# Mutations in a minibinder against a Chloroflexota DUF177 protein

The target was a DUF177 domain-containing protein from Chloroflexota, possibly a single domain of it. All structures and binding effects described here were computed, and none were measured.

Target sequence: MQFNVAQLLKEPTGATRRYRIDESLEGLDEELKFLGHLIGEIQLLRTNSGILVTGSFRTVVQTICNRCIEPIVMPVQFEIEESFRPLTEVYTGRYIHPDEFEGSEADLEDEALLIDEHHILSLAEVVRQSIWLALPMYPSCNWQGTGQCPNLTKRLIELGELEDIEFSVGNEKPHEHEEIDPRWAALLKLRGNQESTDETV

Starting binder, 75 residues: NEEEELEELEKLYEEIKKEYEEEKREFRREMREIREDKGESRERRRRREFRAMARFRPMLKQYLAIKELYRRRRR

Predicted complex (target, then binder):
Amino acid sequence: MQFNVAQLLKEPTGATRRYRIDESLEGLDEELKFLGHLIGEIQLLRTNSGILVTGSFRTVVQTICNRCIEPIVMPVQFEIEESFRPLTEVYTGRYIHPDEFEGSEADLEDEALLIDEHHILSLAEVVRQSIWLALPMYPSCNWQGTGQCPNLTKRLIELGELEDIEFSVGNEKPHEHEEIDPRWAALLKLRGNQESTDETV
Amino acid sequence: NEEEELEELEKLYEEIKKEYEEEKREFRREMREIREDKGESRERRRRREFRAMARFRPMLKQYLAIKELYRRRRR
Repeated sequence: MQFNVAQLLKEPTGATRRYRIDESLEGLDEELKFLGHLIGEIQLLRTNSGILVTGSFRTVVQTICNRCIEPIVMPVQFEIEESFRPLTEVYTGRYIHPDEFEGSEADLEDEALLIDEHHILSLAEVVRQSIWLALPMYPSCNWQGTGQCPNLTKRLIELGELEDIEFSVGNEKPHEHEEIDPRWAALLKLRGNQESTDETV
Repeated sequence: NEEEELEELEKLYEEIKKEYEEEKREFRREMREIREDKGESRERRRRREFRAMARFRPMLKQYLAIKELYRRRRR
């Protein structure tokens, strides 16, 4: 997930590069087990101050069920949109002082968003963080919905702690109520569809 | 009126995008500070990262939702 952008940095604002990504994620994060490659497409856009990277990605992660501790397979999908800045000028090798970046919103020194002195742009940390954000906070065997973990239920029956009875732990409804943030509710009114939700799609 | 609805949607999208960008910068700064704290155990560092992600995740979801709505309406 590294790109030599020296040539792109020498081009005028608006120049682009497009890449397909098909790479192993082995070694990206000690706490994540990847069952597939990172698959995606990106565009690098030369901007006034650096390079804007946009892209869409997918992969497959093995996680651990939060209830029964069995491994589960989770496909993940995410998009990125991140501005990278060069550490050095491409023509001179001069280090670029932070005050040379535009505006009051100079977001200083995020190492994950730097193009190094060899003009290498790395997506590794951005991808790592994006994968974590795409995973549920509490993975379960029924990761697309709410309900009881079937493996936990099976194990409780095998241990004799549950008999052939209804399991009522976790008073969960089939239609998990969506706790709508008041700010979110205001946004939904602007959609023009008051309850035309695609939650199940 | 359709023009007015699209303009209002665009203004709301830009407002949410601005808030998202601010919270994303804070999230990245926090994540960097956690990684640079060499005095913490690995387990403690992971807990801090988890909390940072939990704090940012609602804003990310809101941004992705409005972005999708805006993209559909432009078509």

The binder's two helices lay across a largely helical site. The target offered nonpolar side chains at Trp132, Leu133 and Met137, and again at Trp184 and Leu187. It also presented acidic residues, including Glu30, Glu31, Glu82 and Glu125, and the basic Arg128 and Arg183.

## Phe56→Ile

Scoring of Phe56→Ile placed its predicted binding level with the starting design. In the binder's second helix, Phe56 had rested against target Leu133, which the smaller isoleucine only grazed. Binder Phe27 gained contact with target Gln129, and binder Lys61 paired with target Glu178, possibly offsetting the loss. Phe56 stayed.

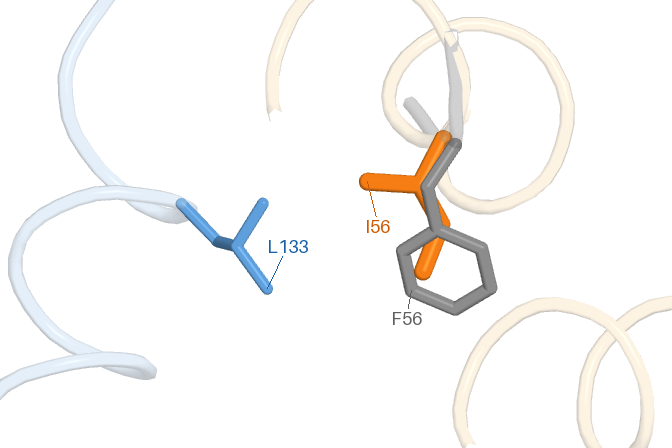
Phe56→Ile beside target Leu133, with the old side chain gray, the new one orange and target residues blue. Only one of the repeated predictions is pictured each time, with dashes for its possible hydrogen bonds; the text follows the consensus of the predictions, so the two can differ.

## Arg46→His and Gln62→Leu

The predicted effect of Arg46→His with Gln62→Leu, both in the second helix, was stronger binding. Arg46 had formed a salt bridge with target Asp29 but sat near the like charge of target Arg128. Histidine gave up both and packed against target Trp132. Gln62 had touched target Trp184, whereas leucine also reached Asp181 and Arg183.

Less repulsion and more nonpolar packing could each have helped, but neither mutation was tested alone. This mutant became the best design so far.

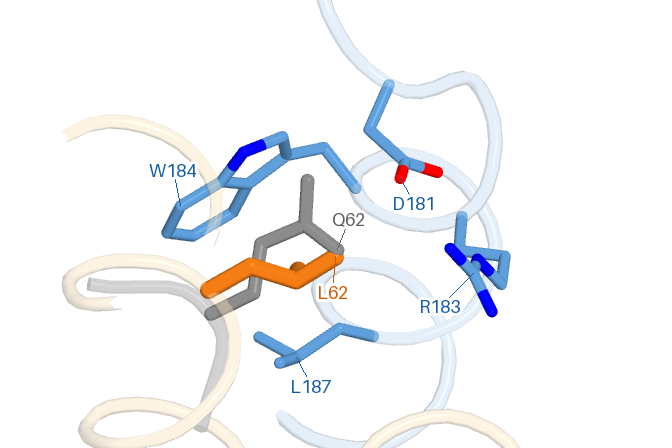
Gln62→Leu with target Asp181, Arg183, Trp184 and Leu187.

## Phe50→Met

Judged against the best design so far, the Phe50→Met mutant had a firmer predicted hold. Phe50, in the second helix, had lain against target Met137 and Tyr138, while methionine turned to Trp132. Binder Arg57 also lost its contact with Met137. A long, flexible side chain may have fitted the tryptophan's face well enough to outweigh these losses. Met50 was carried forward.

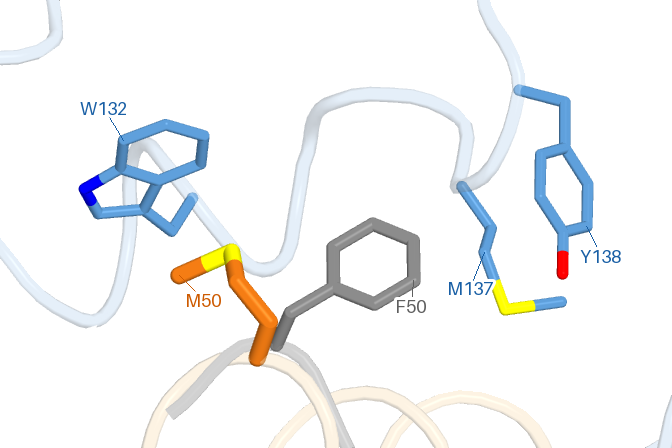
Phe50→Met with target Trp132, Met137 and Tyr138.

## Glu15→Ser

Glu15→Ser seemed inconsequential for predicted binding. The first-helix glutamate had formed a salt bridge with target Arg183, and serine made no lasting contact. The bridge may have been dispensable because binder Glu19 could pair with the same arginine. The mutation was not kept.

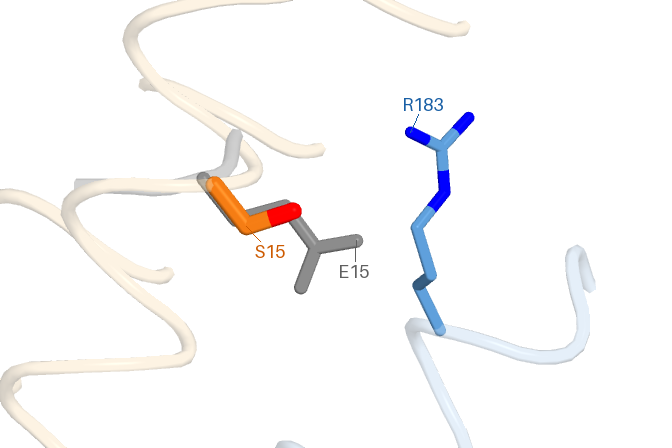
Glu15→Ser near target Arg183.

## Met50→Thr

Modelled binding by the Met50→Thr mutant trailed that of the best design so far. Threonine lost the packing on target Trp132 and merely brushed Met137, and binder Arg35 lost its salt bridge to target Asp110. The short, polar side chain probably could not cover the ring as methionine had. Met50 remained.

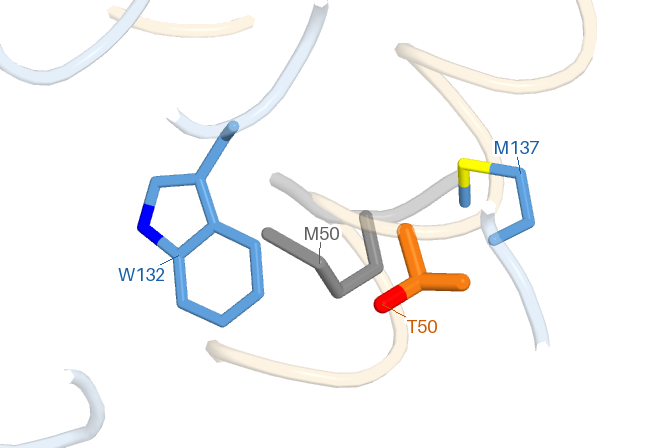
Met50→Thr with target Trp132 and Met137.

## Ile66→Met

The computed effect of Ile66→Met on binding was detrimental. Both residues packed against target Leu187 from the second helix, so the local contact did not explain the result. Farther away, binder Arg57 regained target Met137, while the bridge from binder Arg35 to target Asp110 disappeared. Ile66 was retained.

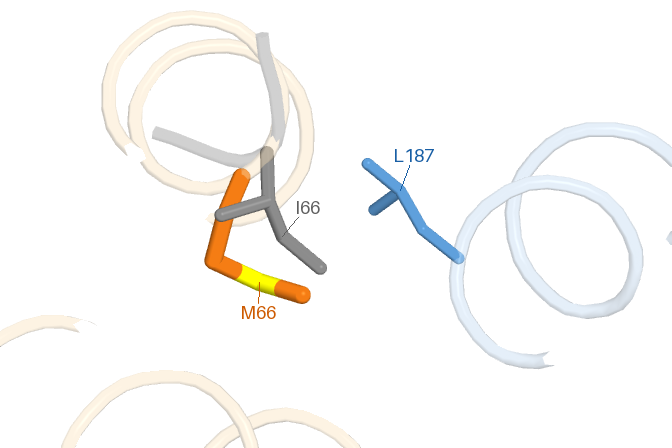
Ile66→Met beside target Leu187.

## Arg55→Gln

Arg55→Gln was predicted to bind on a par with the best design so far. Neither side chain at this second-helix position engaged the target consistently, which probably explained why the charge mattered little. Binder Leu62 lost contact with target Arg183 at no evident cost. Arg55 stayed.

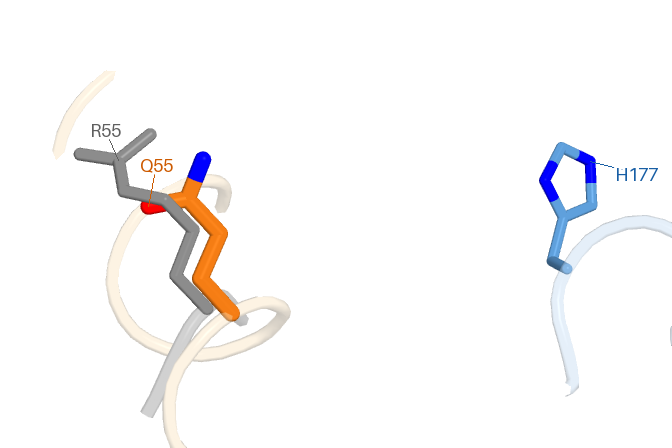
Arg55→Gln near target His177.

## Ala65→Met

Ala65→Met was predicted to weaken binding. Alanine, in the second helix, had sat against target Trp184 and Leu187. Methionine kept Leu187 but traded Trp184 for Arg191, and the binder shifted. Binder Leu12 lost target Arg183 and Ala186, and binder Leu62 lost target Asp181. The longer side chain probably did not fit where the helices approached closely, and Ala65 was kept.

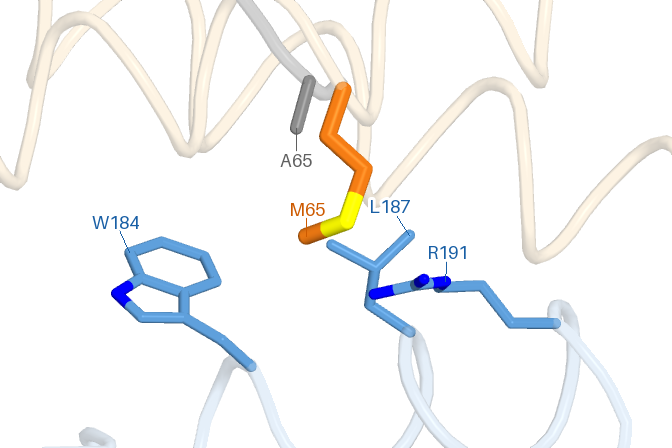
Ala65→Met with target Trp184, Leu187 and Arg191.

## Met53→Phe

The Met53→Phe mutant's predicted hold was far firmer than that of the best design so far. Both residues packed from the second helix against target Gln129, Trp132 and Leu133, so new partners did not account for the gain. A broad, rigid ring may have filled the same space more completely and stacked favorably with the tryptophan. This mutant became the best design so far.

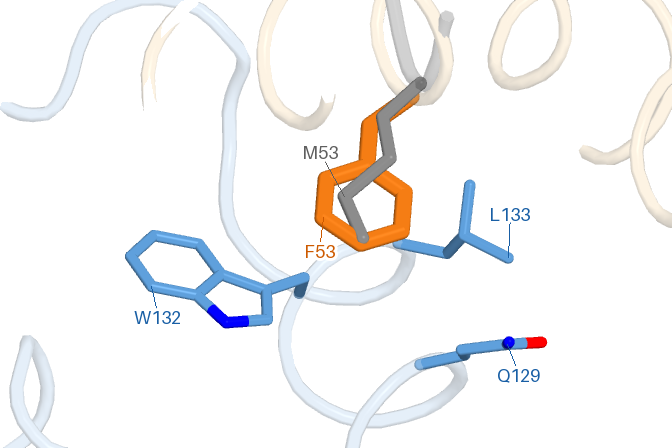
Met53→Phe with target Gln129, Trp132 and Leu133.

## Arg42→Lys

Arg42→Lys appeared to make little difference to modelled binding. Early in the second helix, arginine had formed salt bridges with target Glu30 and Glu31, while lysine paired only with Glu30. Keeping a positive charge beside this acidic loop may have been enough. The mutation was not adopted.

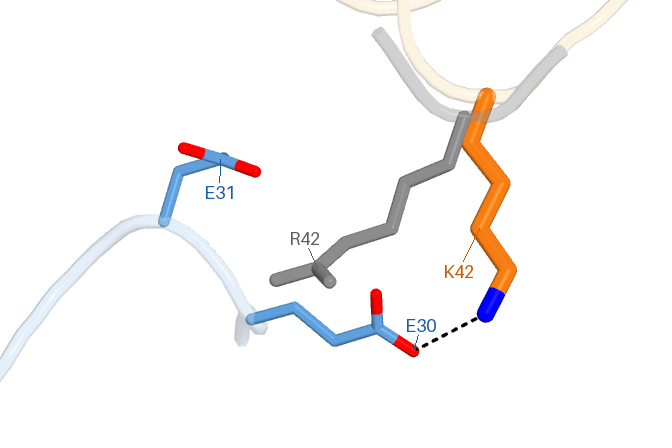
Arg42→Lys with target Glu30 and Glu31.

## Lys67→Arg

Predicted binding by the Lys67→Arg mutant resembled that of the best design so far. The salt bridge from this second-helix position moved from target Glu81 to Glu79 on the same strand, apparently an even exchange. Lys67 remained.

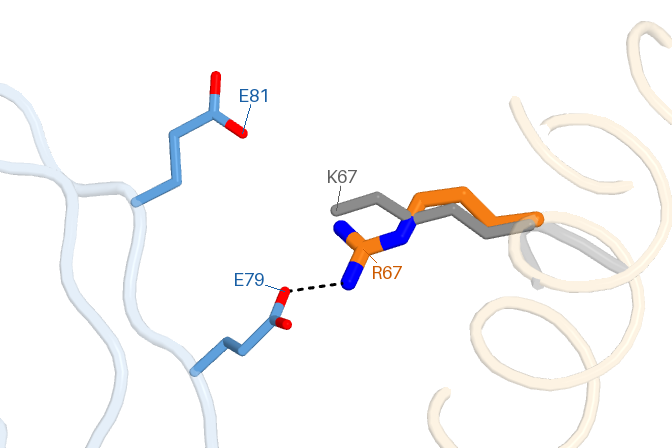
Lys67→Arg with target Glu79 and Glu81.

## Arg28→Phe

The computed effect of Arg28→Phe was strongly detrimental. From the first helix, arginine had formed a salt bridge with target Glu82 and leaned on Leu113. The mutant could not be placed reliably on the target, so its contacts were unknown. A bulky, uncharged ring probably suited these acidic surroundings poorly. Arg28 was kept.

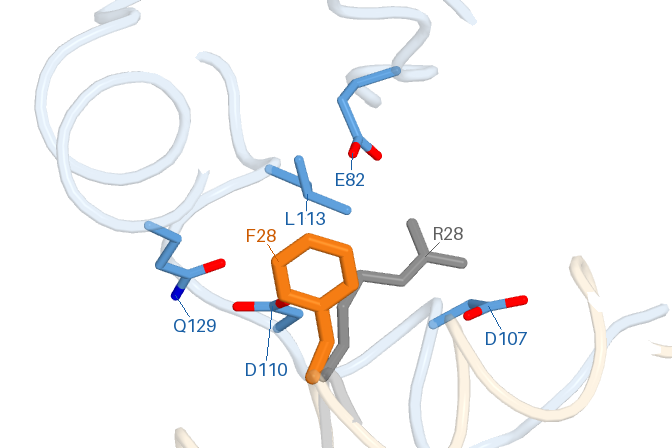
Arg28→Phe, superimposed on the earlier design, with target Glu82, Asp107, Asp110, Leu113 and Gln129.

## Ile16→Val and Ile66→Ala

Ile16→Val with Ile66→Ala left predicted binding about level with the best design so far. In the first helix, valine contacted target Trp184 where isoleucine had contacted Arg183. Ala66 still reached target Leu187, although binder Leu12, Leu62 and Leu69 lost some nearby packing. Smaller side chains thus seemed tolerable here, at least together. Neither was carried forward.

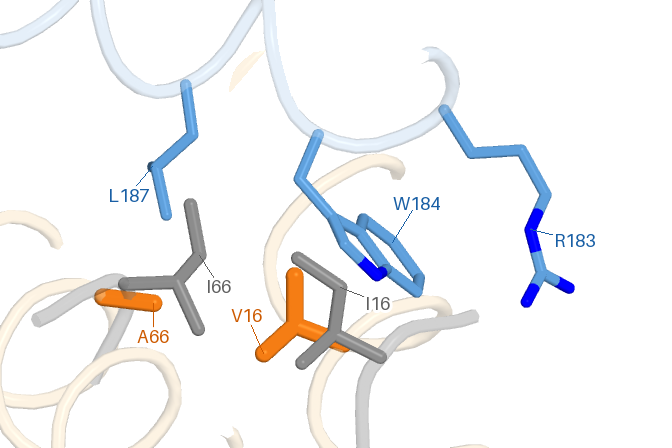
Ile16→Val and Ile66→Ala with target Arg183, Trp184 and Leu187.

## Arg35→Glu

The predicted effect of Arg35→Glu was much weaker binding. This first-helix arginine had bridged target Asp110 and Glu125. Glutamate found no stable partner, and the binder adopted a different position. Reversing the charge presumably turned attraction into repulsion. Arg35 stayed.

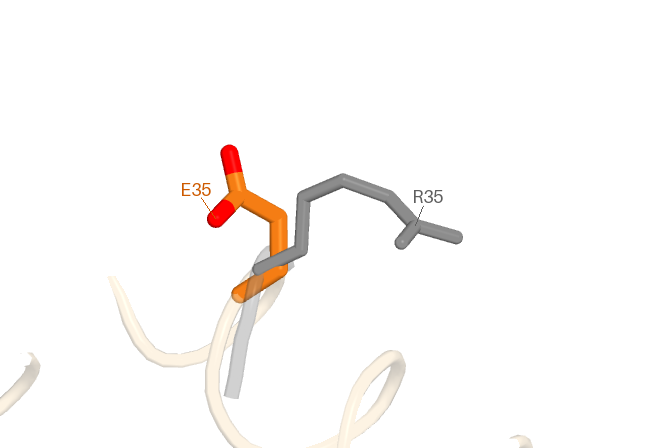
Arg35→Glu with the two binders superimposed and no target residue near enough to draw.

## Phe27→Asn and Ala54→Ile

With Phe27→Asn and Ala54→Ile, the predicted hold was far looser. Phe27, in the first helix, had covered target Gln129 and Leu133, whereas asparagine made no persistent contact. Ala54, in the second, had touched target Met137. The binder docked differently, with Ile54 against the target's Ile64 and Asn66. Loss of the ring, crowding at position 54, or both could have been responsible. Both mutations were dropped.

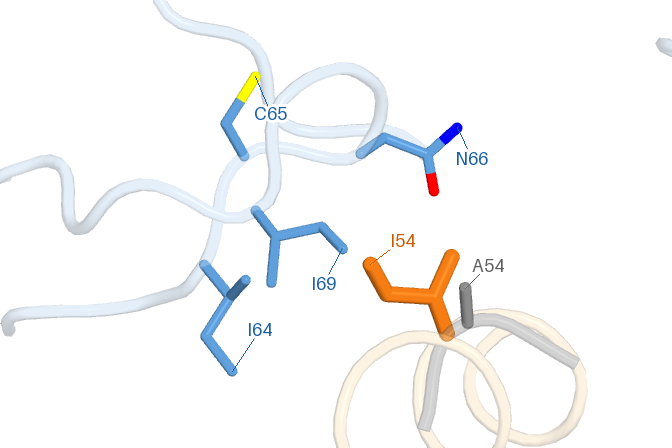
Ala54→Ile, with the two binders superimposed, beside target Ile64, Cys65, Asn66 and Ile69.

## Arg29→Leu and Met50→Val

Arg29→Leu with Met50→Val seemed unfavorable to modelled binding. Arg29, in the first helix, had only skimmed target Ala106, and leucine made no regular contact. Val50 left target Trp132 for the target's Ile64 and Ile69 as the binder shifted, and binder Lys24 lost its links to target Glu81 and Glu82. The result echoed that with threonine, another short, branched residue at position 50, though a contribution from Leu29 could not be excluded. Neither mutation was kept.

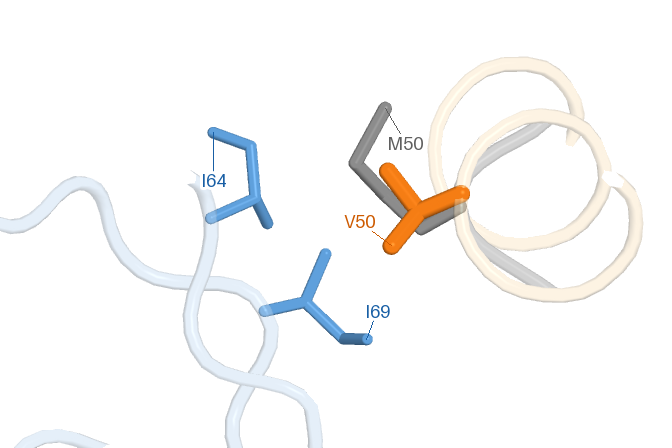
Met50→Val, with the two binders superimposed, beside target Ile64 and Ile69.

## The resulting design

The best design overall carried Arg46→His, Phe50→Met, Met53→Phe and Gln62→Leu. Its interface was modelled with confidence, and its predicted binding was far stronger than that of the starting design.

Final sequence: NEEEELEELEKLYEEIKKEYEEEKREFRREMREIREDKGESRERRHRREMRAFARFRPMLKLYLAIKELYRRRRR

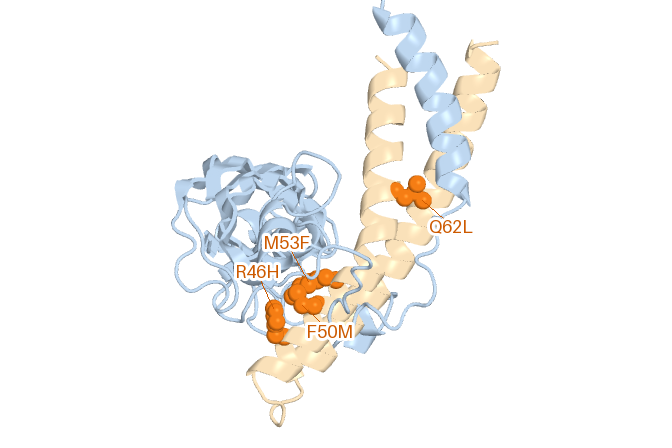
The whole final complex, with the target pale blue, the binder pale orange and the mutated side chains as orange spheres.

## What this target wants from a binder

The predictions favored close nonpolar packing around target Gln129, Trp132 and Leu133. Phenylalanine at binder position 53 gave the largest gain, and methionine at 50 outperformed both phenylalanine and threonine. Binder Phe27 and His46 also covered this patch, although each was tested only in a double mutant. Binder Arg57 hydrogen-bonded to the target backbone there but was never varied.

Against target Trp184 and Leu187, the predictions favored a small residue at binder position 65, flanked by Leu62 and Ile66. Along the acidic surface, they favored arginine at binder position 28, facing target Glu82, and at 35, facing target Asp110 and Glu125. Either basic residue served at binder positions 42 and 67, while 15, 55 and 56 tolerated the changes tried.

The predictions argued against an aromatic ring at binder position 28, a negative charge at 35, short branched residues at 50, methionine at 65 or 66, and the combination of Asn27 with Ile54.